# Editing an antibody Fv against phage late control gene D protein

The target is phage late control gene D protein (GPD) from Rhodanobacteraceae, possibly a single domain of it: MRVQLEDDTVRVRIDEDELTELLQDVALLGSTSFGMAFTMRYAIDATDADACTLSGTAHEWRMEVPRGALRELQAKLPSKDGLTFDIPGRDTVATTVRFDVDVKDSLRRRRA

The starting binder is an antibody Fv: VH: QITLKESGPTLVKPTQTLTLTCTVSGFSLTEGLVHWIRQPPGKALEWLGVIRSTGYTKYNAAFMSRLTITKDNSKNQVVLTMNNMDPVDTATYYCARESLGYGVIDYWGQGTLVTVSS VL: DIQMTQSPSSLSASVGDRVTITCKASQDIRNLLAWYQQKPGKAPKLLIYDASTRFTGVPDRFSGSGYGTDFTFTISSLQPEDIATYFCQQYRRRHRTFGQGTKLEIK

The predicted pose of the binder on its target:
Amino acid sequence: MRVQLEDDTVRVRIDEDELTELLQDVALLGSTSFGMAFTMRYAIDATDADACTLSGTAHEWRMEVPRGALRELQAKLPSKDGLTFDIPGRDTVATTVRFDVDVKDSLRRRRA
Amino acid sequence: QITLKESGPTLVKPTQTLTLTCTVSGFSLTEGLVHWIRQPPGKALEWLGVIRSTGYTKYNAAFMSRLTITKDNSKNQVVLTMNNMDPVDTATYYCARESLGYGVIDYWGQGTLVTVSS
Amino acid sequence: DIQMTQSPSSLSASVGDRVTITCKASQDIRNLLAWYQQKPGKAPKLLIYDASTRFTGVPDRFSGSGYGTDFTFTISSLQPEDIATYFCQQYRRRHRTFGQGTKLEIK
Repeated sequence: MRVQLEDDTVRVRIDEDELTELLQDVALLGSTSFGMAFTMRYAIDATDADACTLSGTAHEWRMEVPRGALRELQAKLPSKDGLTFDIPGRDTVATTVRFDVDVKDSLRRRRA
Repeated sequence: QITLKESGPTLVKPTQTLTLTCTVSGFSLTEGLVHWIRQPPGKALEWLGVIRSTGYTKYNAAFMSRLTITKDNSKNQVVLTMNNMDPVDTATYYCARESLGYGVIDYWGQGTLVTVSS
Repeated sequence: DIQMTQSPSSLSASVGDRVTITCKASQDIRNLLAWYQQKPGKAPKLLIYDASTRFTGVPDRFSGSGYGTDFTFTISSLQPEDIATYFCQQYRRRHRTFGQGTKLEIK
């Protein structure tokens, strides 16, 4: 699992095994050490809700992604297209979540 | 300070429905996860299920036909309902919090012993 | 389901002894293993998470190691207050599973 932070955009990139795990109710867990400053801990979950959510703090957070959207993404692989969600943010600034599956991994699996 | 406390009957007759309430403090049920776990006397702990902020639940397949977990966010309460109780369901019942980013269960209630006996 | 096999089931040791408890998972759980201490009539307390990281306020005589399927919990110098049951839990899967526990007693 890869997480990229760019201003008010959070991008999550996973492989097909990780997508399968999410759809089987296995959370994807991540940890990133920022040197001696702090460690960021995070989880990615599937949800039966219709909206993507992001909760917690700068050091510890959980993203929940609609299961229906994940199933639609799985059905169209291999695909460069991912999921995009706008989550209400602070001071009317929305957080953009981009969620996709690694195209190189999807192509490699189909040739084997 | 994060705390959880189980409450409900300590004695239930076979075939009756058990209802247990977990009252939480120090975290929000709108952003938290709560598990129910039991321990039969002399046996290992047994996971029953979990409820998330969205109300999404997941149950142990062995119990899902008779198990329901619900919550009331405004009351800080999570409720376990288990139908058709049997003497083999005699156990100490715990509610416990799952950490948002670590995925580990970090805080437990003290537990309540439920005896199922005719 | 991921089965957790914990050993020994009981252990008797003297103050100052090194104590070792093991857990084995039936499949790969990476480092997603926690160790708990439970004293009679009390709530379980988290000691170690991520196989080797001590939880806040846990004395450094408690340690853990392992990755994949084989995990070890160690008390480097046993103290009288360490009388408890210790158990492991995997959190690789949402369906949590637990070791059967090790009852630790002082000689």

Binder residues carry H: for the heavy chain or L: for the light chain, and unprefixed residues belong to the target. Numbering is sequential along each chain. Every structure and binding outcome here is computed, and none is measured.

The site is mostly strands and loops, rich in charged residues. CDR-H3 hydrogen-bonds through its backbone to Glu60 and Arg62, and H:Glu98 forms a salt bridge with Arg62. In CDR-H2, H:Arg52 pairs with Asp45 and Glu64, while the light chain reaches Glu21, Val26 and Leu29. Each candidate is made from, and compared with, the best design so far, called the reference.

## 1. H:p.Lys58Glu/H:p.Gly101Glu

If you make these edits, predicted binding goes down sharply. In the reference, H:Lys58 of CDR-H2 pairs with Asp25, and the H:Gly101 backbone in CDR-H3 bonds to Glu60. The candidate cannot be placed reliably, but each edit puts an acid where an acidic partner lay, so repulsion is plausible. Neither edit is kept.

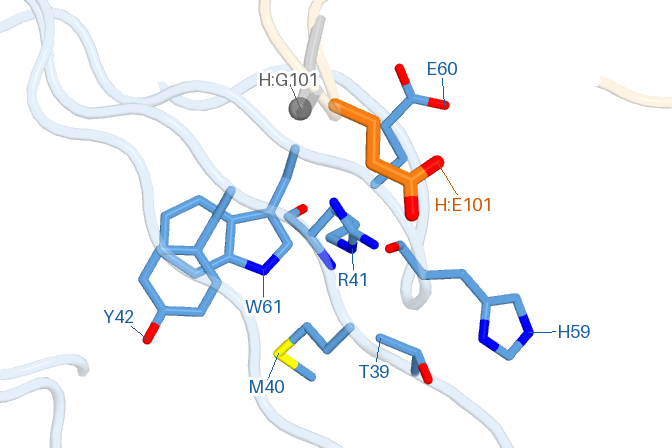
H:p.Gly101Glu laid onto the earlier pose near Arg41, Tyr42 and Glu60, with the old residue gray, the new one orange and target residues blue. These views use one predicted model apiece and draw its polar contacts as dashes; the text follows the consensus of the predictions, so the two can differ.

## 2. H:p.Thr54Ser/H:p.Ser99Pro

Assuming the binder acquires this pair, the complex is predicted to be more stable. In CDR-H2, H:Thr54 only grazes Glu64, whereas serine hydrogen-bonds to it. Proline gives up the bonds of H:Ser99 to Glu60 and Arg62, but neighboring H:Leu100 gains packing against Ser55 and Trp61. Proline may stiffen CDR-H3 usefully, although the edits' effects cannot be separated. This candidate becomes the reference.

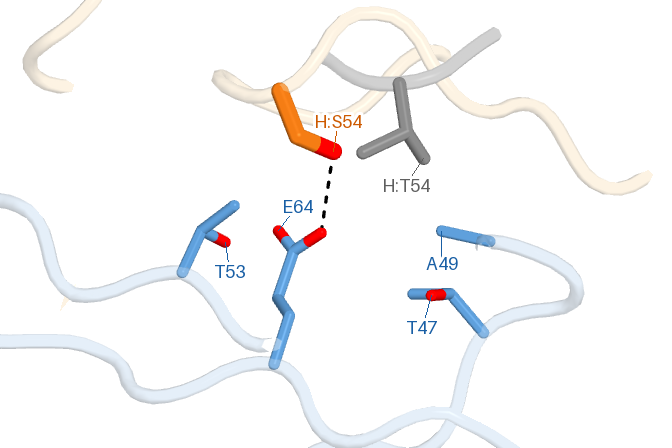
H:p.Thr54Ser beside Thr47, Thr53 and Glu64.

## 3. H:p.Pro99Glu/H:p.Gly103Asp

For this variant, predicted binding deteriorates greatly. In the reference, H:Pro99 lightly touches Glu60 and Arg62, and H:Gly103 brushes Leu29. No dependable pose emerges after editing. The added acids may distort CDR-H3 or sit poorly beside acidic Glu60 and nonpolar Leu29. The reference stands.

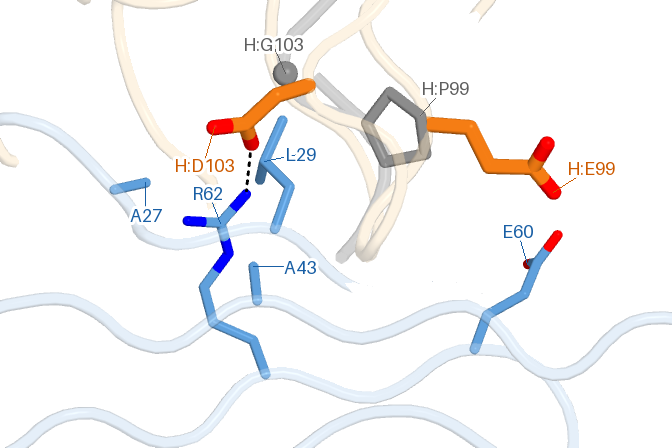
H:p.Pro99Glu/H:p.Gly103Asp with Leu29, Glu60 and Arg62.

## 4. H:p.Glu31Leu/H:p.Arg52Gln

These edits modify CDR-H1 and CDR-H2, and predicted affinity rises substantially. H:Glu31 has no steady partner, but leucine packs against Gly56. H:Gln52 replaces arginine's salt bridge to Asp45 and packing on Thr47 and Glu64 with hydrogen bonds to Asp45 and Glu64. Nearby, H:Tyr56 gains a hydrogen bond to Asp48.

Leucine may cover backbone left exposed by the target's glycine, and a neutral residue at H:52 may cost less to strip of water. Both edits enter the reference.

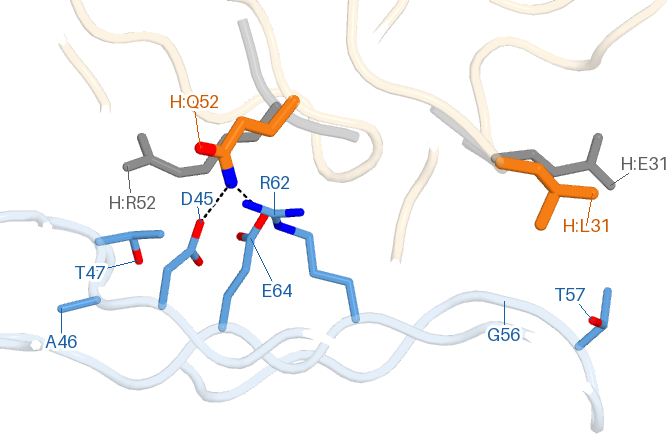
H:p.Glu31Leu/H:p.Arg52Gln with Asp45, Gly56 and Glu64.

## 5. H:p.Gln52Trp/H:p.Ser53Ala

If you make these CDR-H2 edits, predicted binding stays about the same. Tryptophan keeps a hydrogen bond to Asp45 and exchanges the bond to Glu64 for packing against both acids. Alanine lacks the hydroxyl of H:Ser53, and the bond to Ser55 disappears. Added packing may offset the lost polar contacts. The reference is unchanged.

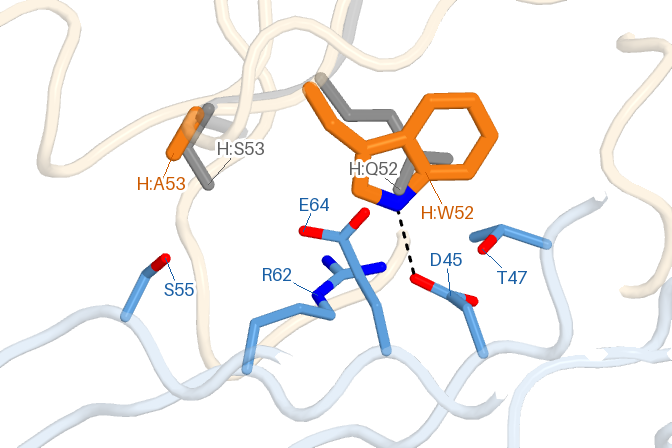
H:p.Gln52Trp/H:p.Ser53Ala near Asp45, Ser55 and Glu64.

## 6. H:p.Gln52Tyr/H:p.Leu100Tyr

Assuming the binder acquires these tyrosines, the complex is expected to be much less stable. H:Tyr52 still bonds to Asp45 but only packs against Glu64. H:Tyr100 reaches Ser55 and Gly56, yet loses leucine's backbone bonds to Glu60 and Arg62, and the H:Gly101 bond to Glu60 also goes. The larger ring may push the CDR-H3 backbone off the target strand. Neither edit is retained.

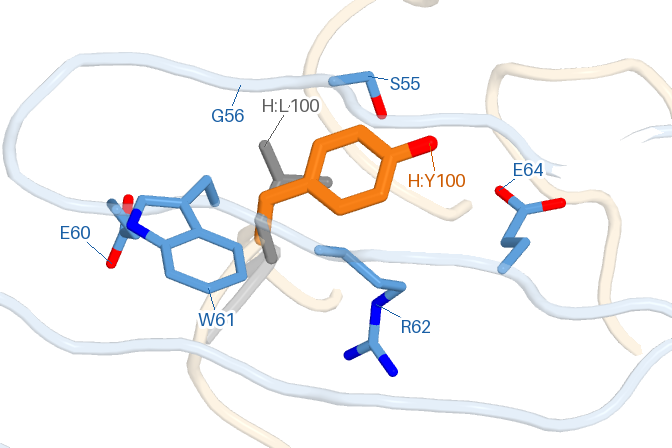
H:p.Leu100Tyr among Ser55, Glu60, Trp61 and Arg62.

## 7. H:p.Ser54Tyr/H:p.Pro99Ser/H:p.Leu100His

For this variant, modeled binding deteriorates severely. The edits replace the serine that bonds to Glu64, the proline beside Glu60 and Arg62, and the leucine lying across Glu60, Trp61 and Arg62. The new pose is too uncertain to interpret, though crowding at H:54 and poorer nonpolar packing at H:100 are possible causes. The reference remains.

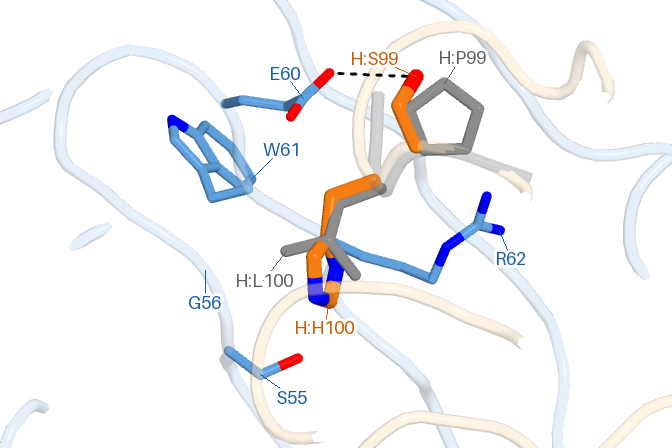
H:p.Pro99Ser/H:p.Leu100His with Glu60, Trp61 and Arg62.

## 8. H:p.Gly101Tyr/L:p.Arg30Lys

This pair modifies both chains, and predicted affinity falls. In CDR-L1, lysine preserves arginine's salt bridge to Glu21. H:Tyr101 packs against Arg41, Tyr42 and Glu60 but forfeits glycine's backbone bond to Glu60, while H:Leu100 and H:Tyr102 lose some packing. Because the light-chain contact survives, the added bulk in CDR-H3 is the likelier cause. The candidate is set aside.

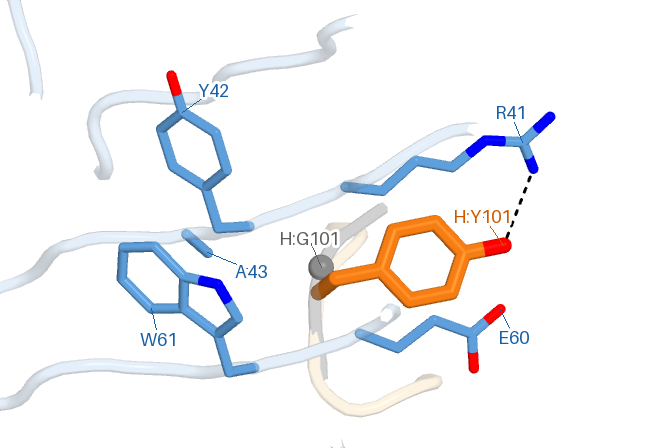
H:p.Gly101Tyr beside Arg41, Tyr42 and Glu60.

## 9. H:p.Leu33Trp/H:p.Lys58Glu/L:p.Arg92Trp

If you make these edits, predicted binding drops steeply. In the reference, H:Leu33 of CDR-H1 rests on Arg62, H:Lys58 pairs with Asp25, and L:Arg92 of CDR-L3 pairs with Glu21. None of the replacements holds a steady contact, the pose shifts, and H:Gln52 loses its bonds to Asp45 and Glu64. Extra bulk and lost charge pairing may both contribute. The reference stands.

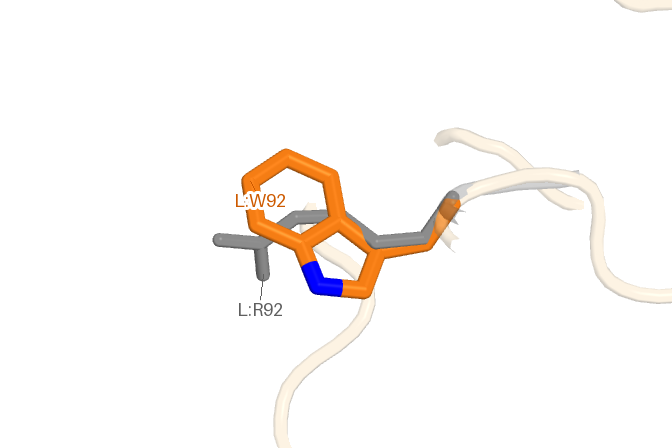
L:p.Arg92Trp with the old binder laid onto the new pose and no target residue near enough to draw.

## 10. H:p.Gly101Asn/L:p.Arg30Gly

Assuming the binder acquires this pair, the modeled complex is far less stable. Like tyrosine before it, H:Asn101 contacts Arg41, Tyr42 and Glu60 but loses the backbone bond to Glu60, suggesting that the loop depends on glycine's small size or flexibility. This time the L:Arg30 salt bridge to Glu21 also goes, which may deepen the loss. Neither edit is kept.

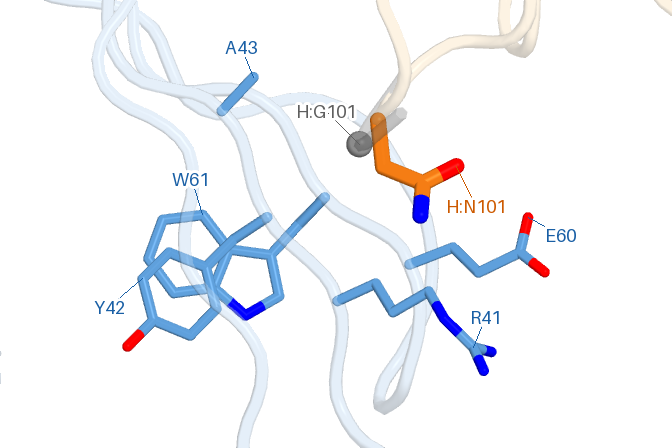
H:p.Gly101Asn near Arg41, Tyr42 and Glu60.

## 11. H:p.Gln52Gly/L:p.Arg93Gln

For this variant, binding is predicted to deteriorate. Glycine has no side chain to maintain the bonds of H:Gln52 to Asp45 and Glu64. In CDR-L3, L:Arg93 bonds to the Gln24 backbone and lies against Val26, whereas the shorter glutamine only skims Asp25 and Val26. Either loss could matter, and the reference is retained.

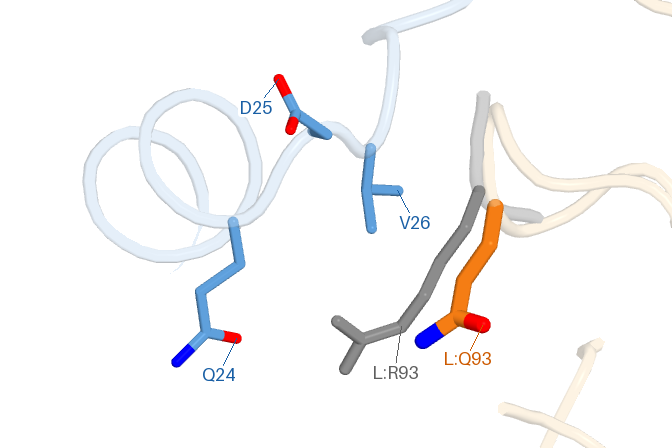
L:p.Arg93Gln beside Gln24, Asp25 and Val26.

## 12. H:p.Ser54Lys/L:p.Arg92Tyr

These edits modify CDR-H2 and CDR-L3, and computed affinity falls sharply. H:Lys54 rests against Thr53 without serine's bond to Glu64, and the neighboring bonds from H:Gln52 to Glu64 and H:Ser53 to Ser55 disappear. L:Tyr92 keeps the Val26 packing and turns the Glu21 salt bridge into a hydrogen bond. Lysine may be too long for its position despite its complementary charge. Both edits are dropped.

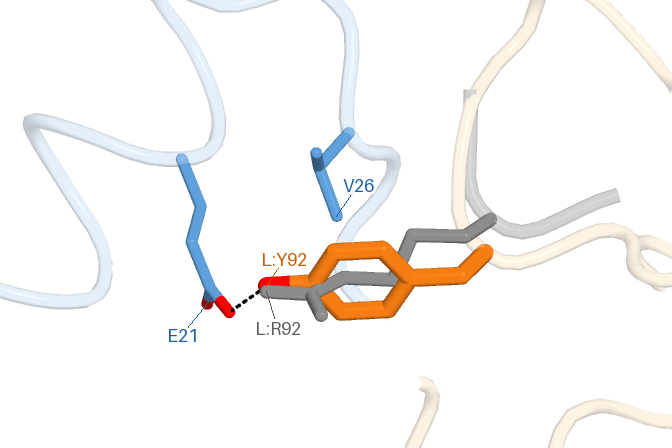
L:p.Arg92Tyr with Glu21 and Val26.

## 13. H:p.Tyr102Pro/L:p.Arg92Tyr

If you make these edits, predicted binding roughly stays put. L:Tyr92 again hydrogen-bonds to Glu21 and covers Val26, which points to H:Lys54 as the likelier problem in candidate 12. Proline gives up most of the H:Tyr102 packing on Arg41 and Glu60, and H:Gly101 loses its bond to Glu60. The contacts do not explain why this is tolerated. The reference is unchanged.

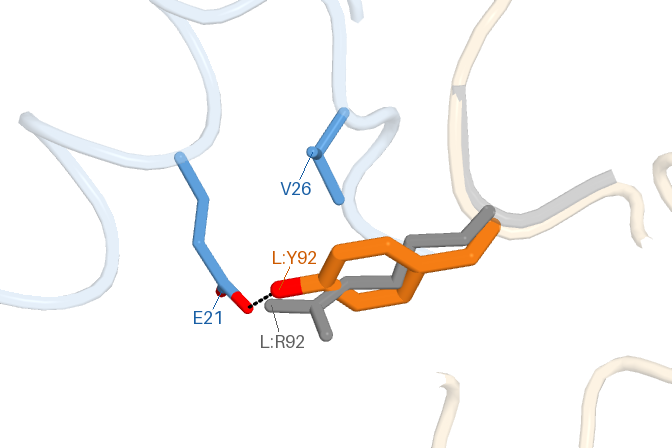
L:p.Arg92Tyr beside Glu21 and Val26.

## 14. H:p.Gln52Trp/H:p.Ser53Ala/H:p.Tyr56Ser

Assuming the binder acquires these edits, the complex is predicted to be more stable. H:Ser56 trades tyrosine's contacts with Thr47 and Asp48 for a hydrogen bond to Glu64. H:Trp52 bonds to Asp45 and packs across Asp45, Thr47 and Glu64, while H:Ala53 again loses the Ser55 bond. H:Lys58 gains a salt bridge to Asp48.

Only H:p.Tyr56Ser distinguishes this design from candidate 5, so it accounts for the gain in this background. Serine may make room for tryptophan while replacing glutamine's bond to Glu64. All three edits enter the reference.

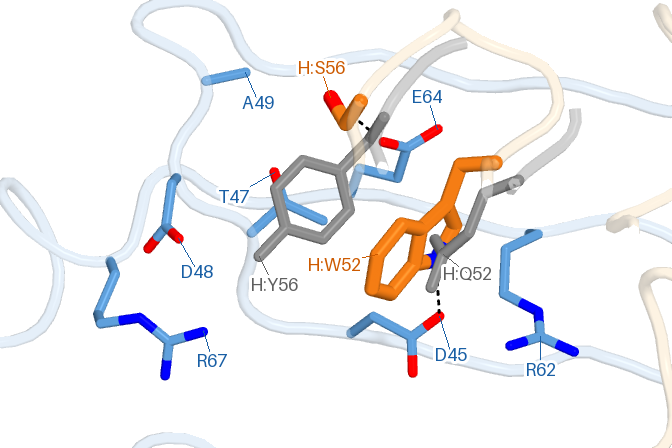
H:p.Gln52Trp/H:p.Tyr56Ser among Asp45, Thr47, Asp48 and Glu64.

## 15. H:p.Leu33Ile/H:p.Tyr102Asp/L:p.Arg93Tyr

For this variant, predicted binding deteriorates greatly. H:Ile33 and L:Tyr93 preserve packing on Arg62 and Val26, respectively. H:Asp102 replaces tyrosine's hydrogen bond and packing at Arg41 with a salt bridge, and H:Lys58 loses Asp48. These contacts do not readily explain so large a loss, although an acid near Glu60 may be costly. The reference stands.

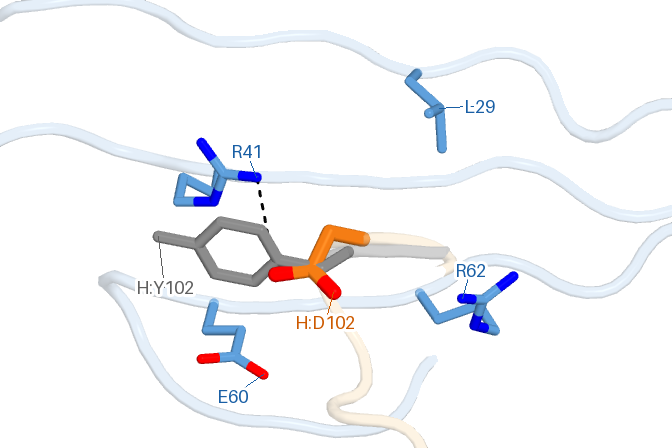
H:p.Tyr102Asp with Arg41, Glu60 and Arg62.

## 16. H:p.Glu98Trp/H:p.Leu100Gln/L:p.Arg93Val

These edits modify CDR-H3 and CDR-L3, and predicted affinity falls steeply. In the reference, H:Glu98 pairs with Arg62, H:Leu100 spans Ser55 and Glu60 through Arg62, and L:Arg93 lies on Val26. The candidate has no trustworthy pose. Removing both a countercharge and a nonpolar neighbor from Arg62 is a plausible cause. None of the edits is kept.

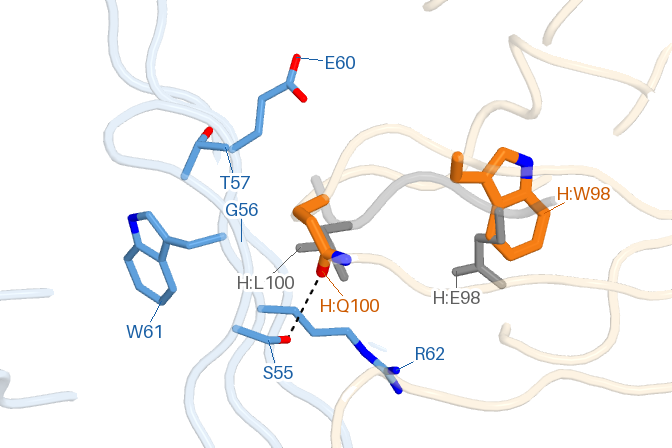
H:p.Glu98Trp/H:p.Leu100Gln near Ser55, Glu60, Trp61 and Arg62.

## 17. H:p.Gly101Tyr/L:p.Asp50Tyr/L:p.Arg92Phe

If you make these aromatic edits, predicted binding goes down. H:Tyr101 again exchanges the backbone bond to Glu60 for packing. In CDR-L2, L:Asp50 only grazes Arg41, and its replacement only grazes Leu29. L:Phe92 still covers Val26 but has no polar group for Glu21. The rings apparently fail to repay the lost polar contacts, and the reference is retained.

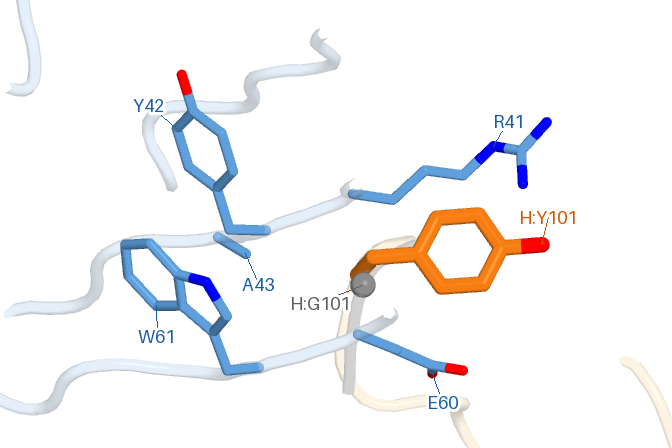
H:p.Gly101Tyr with Arg41, Tyr42 and Glu60.

## What the target wants from a binder

The best design is candidate 14, which also carries the edits of candidates 2 and 4 and is predicted to bind far better than the start: VH: QITLKESGPTLVKPTQTLTLTCTVSGFSLTLGLVHWIRQPPGKALEWLGVIWASGSTKYNAAFMSRLTITKDNSKNQVVLTMNNMDPVDTATYYCAREPLGYGVIDYWGQGTLVTVSS VL: DIQMTQSPSSLSASVGDRVTITCKASQDIRNLLAWYQQKPGKAPKLLIYDASTRFTGVPDRFSGSGYGTDFTFTISSLQPEDIATYFCQQYRRRHRTFGQGTKLEIK

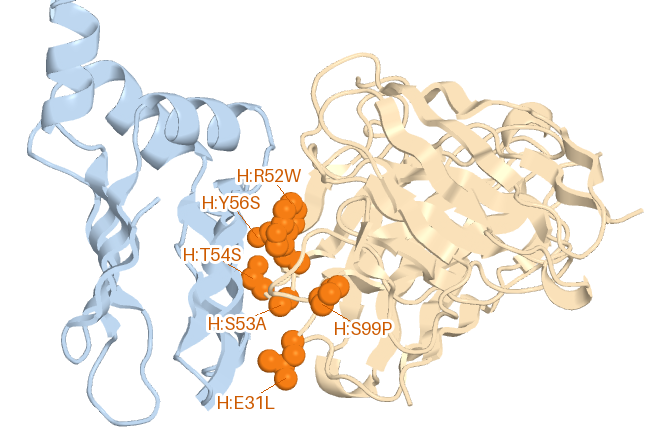
The final complex, with the target pale blue, the binder pale orange and side chains that differ from the start as orange spheres.

Its confidently modeled interface centers on the strand from Glu60 to Glu64. Because the edits come in groups, most preferences at single positions are inferences.

In CDR-H3, the predictions favor an acid at H:98 for Arg62, followed by proline, leucine and glycine, which lay backbone hydrogen bonds and nonpolar packing along the strand. H:Tyr102 meets Arg41, although proline is tolerated there in one combination. Leucines at H:31 and H:33 cover Gly56 and Arg62.

In CDR-H2, they favor a neutral hydrogen-bond donor for Asp45 at H:52, either glutamine or tryptophan. Tryptophan does best with small hydroxyl side chains at both H:54 and H:56 to engage Glu64. Around the edge, they favor positive residues facing acids: H:Lys58 with Asp48, L:Arg30 and L:Arg92 with Glu21, and L:Arg94 with Asp25. Tyrosine can apparently stand in at L:92, and L:Arg93 adds packing on Val26.

The predictions disfavor designs with new acids in CDR-H3 or at H:58, large residues at H:54, aromatic or polar replacements for H:Leu100, or any of the side chains tried at H:101.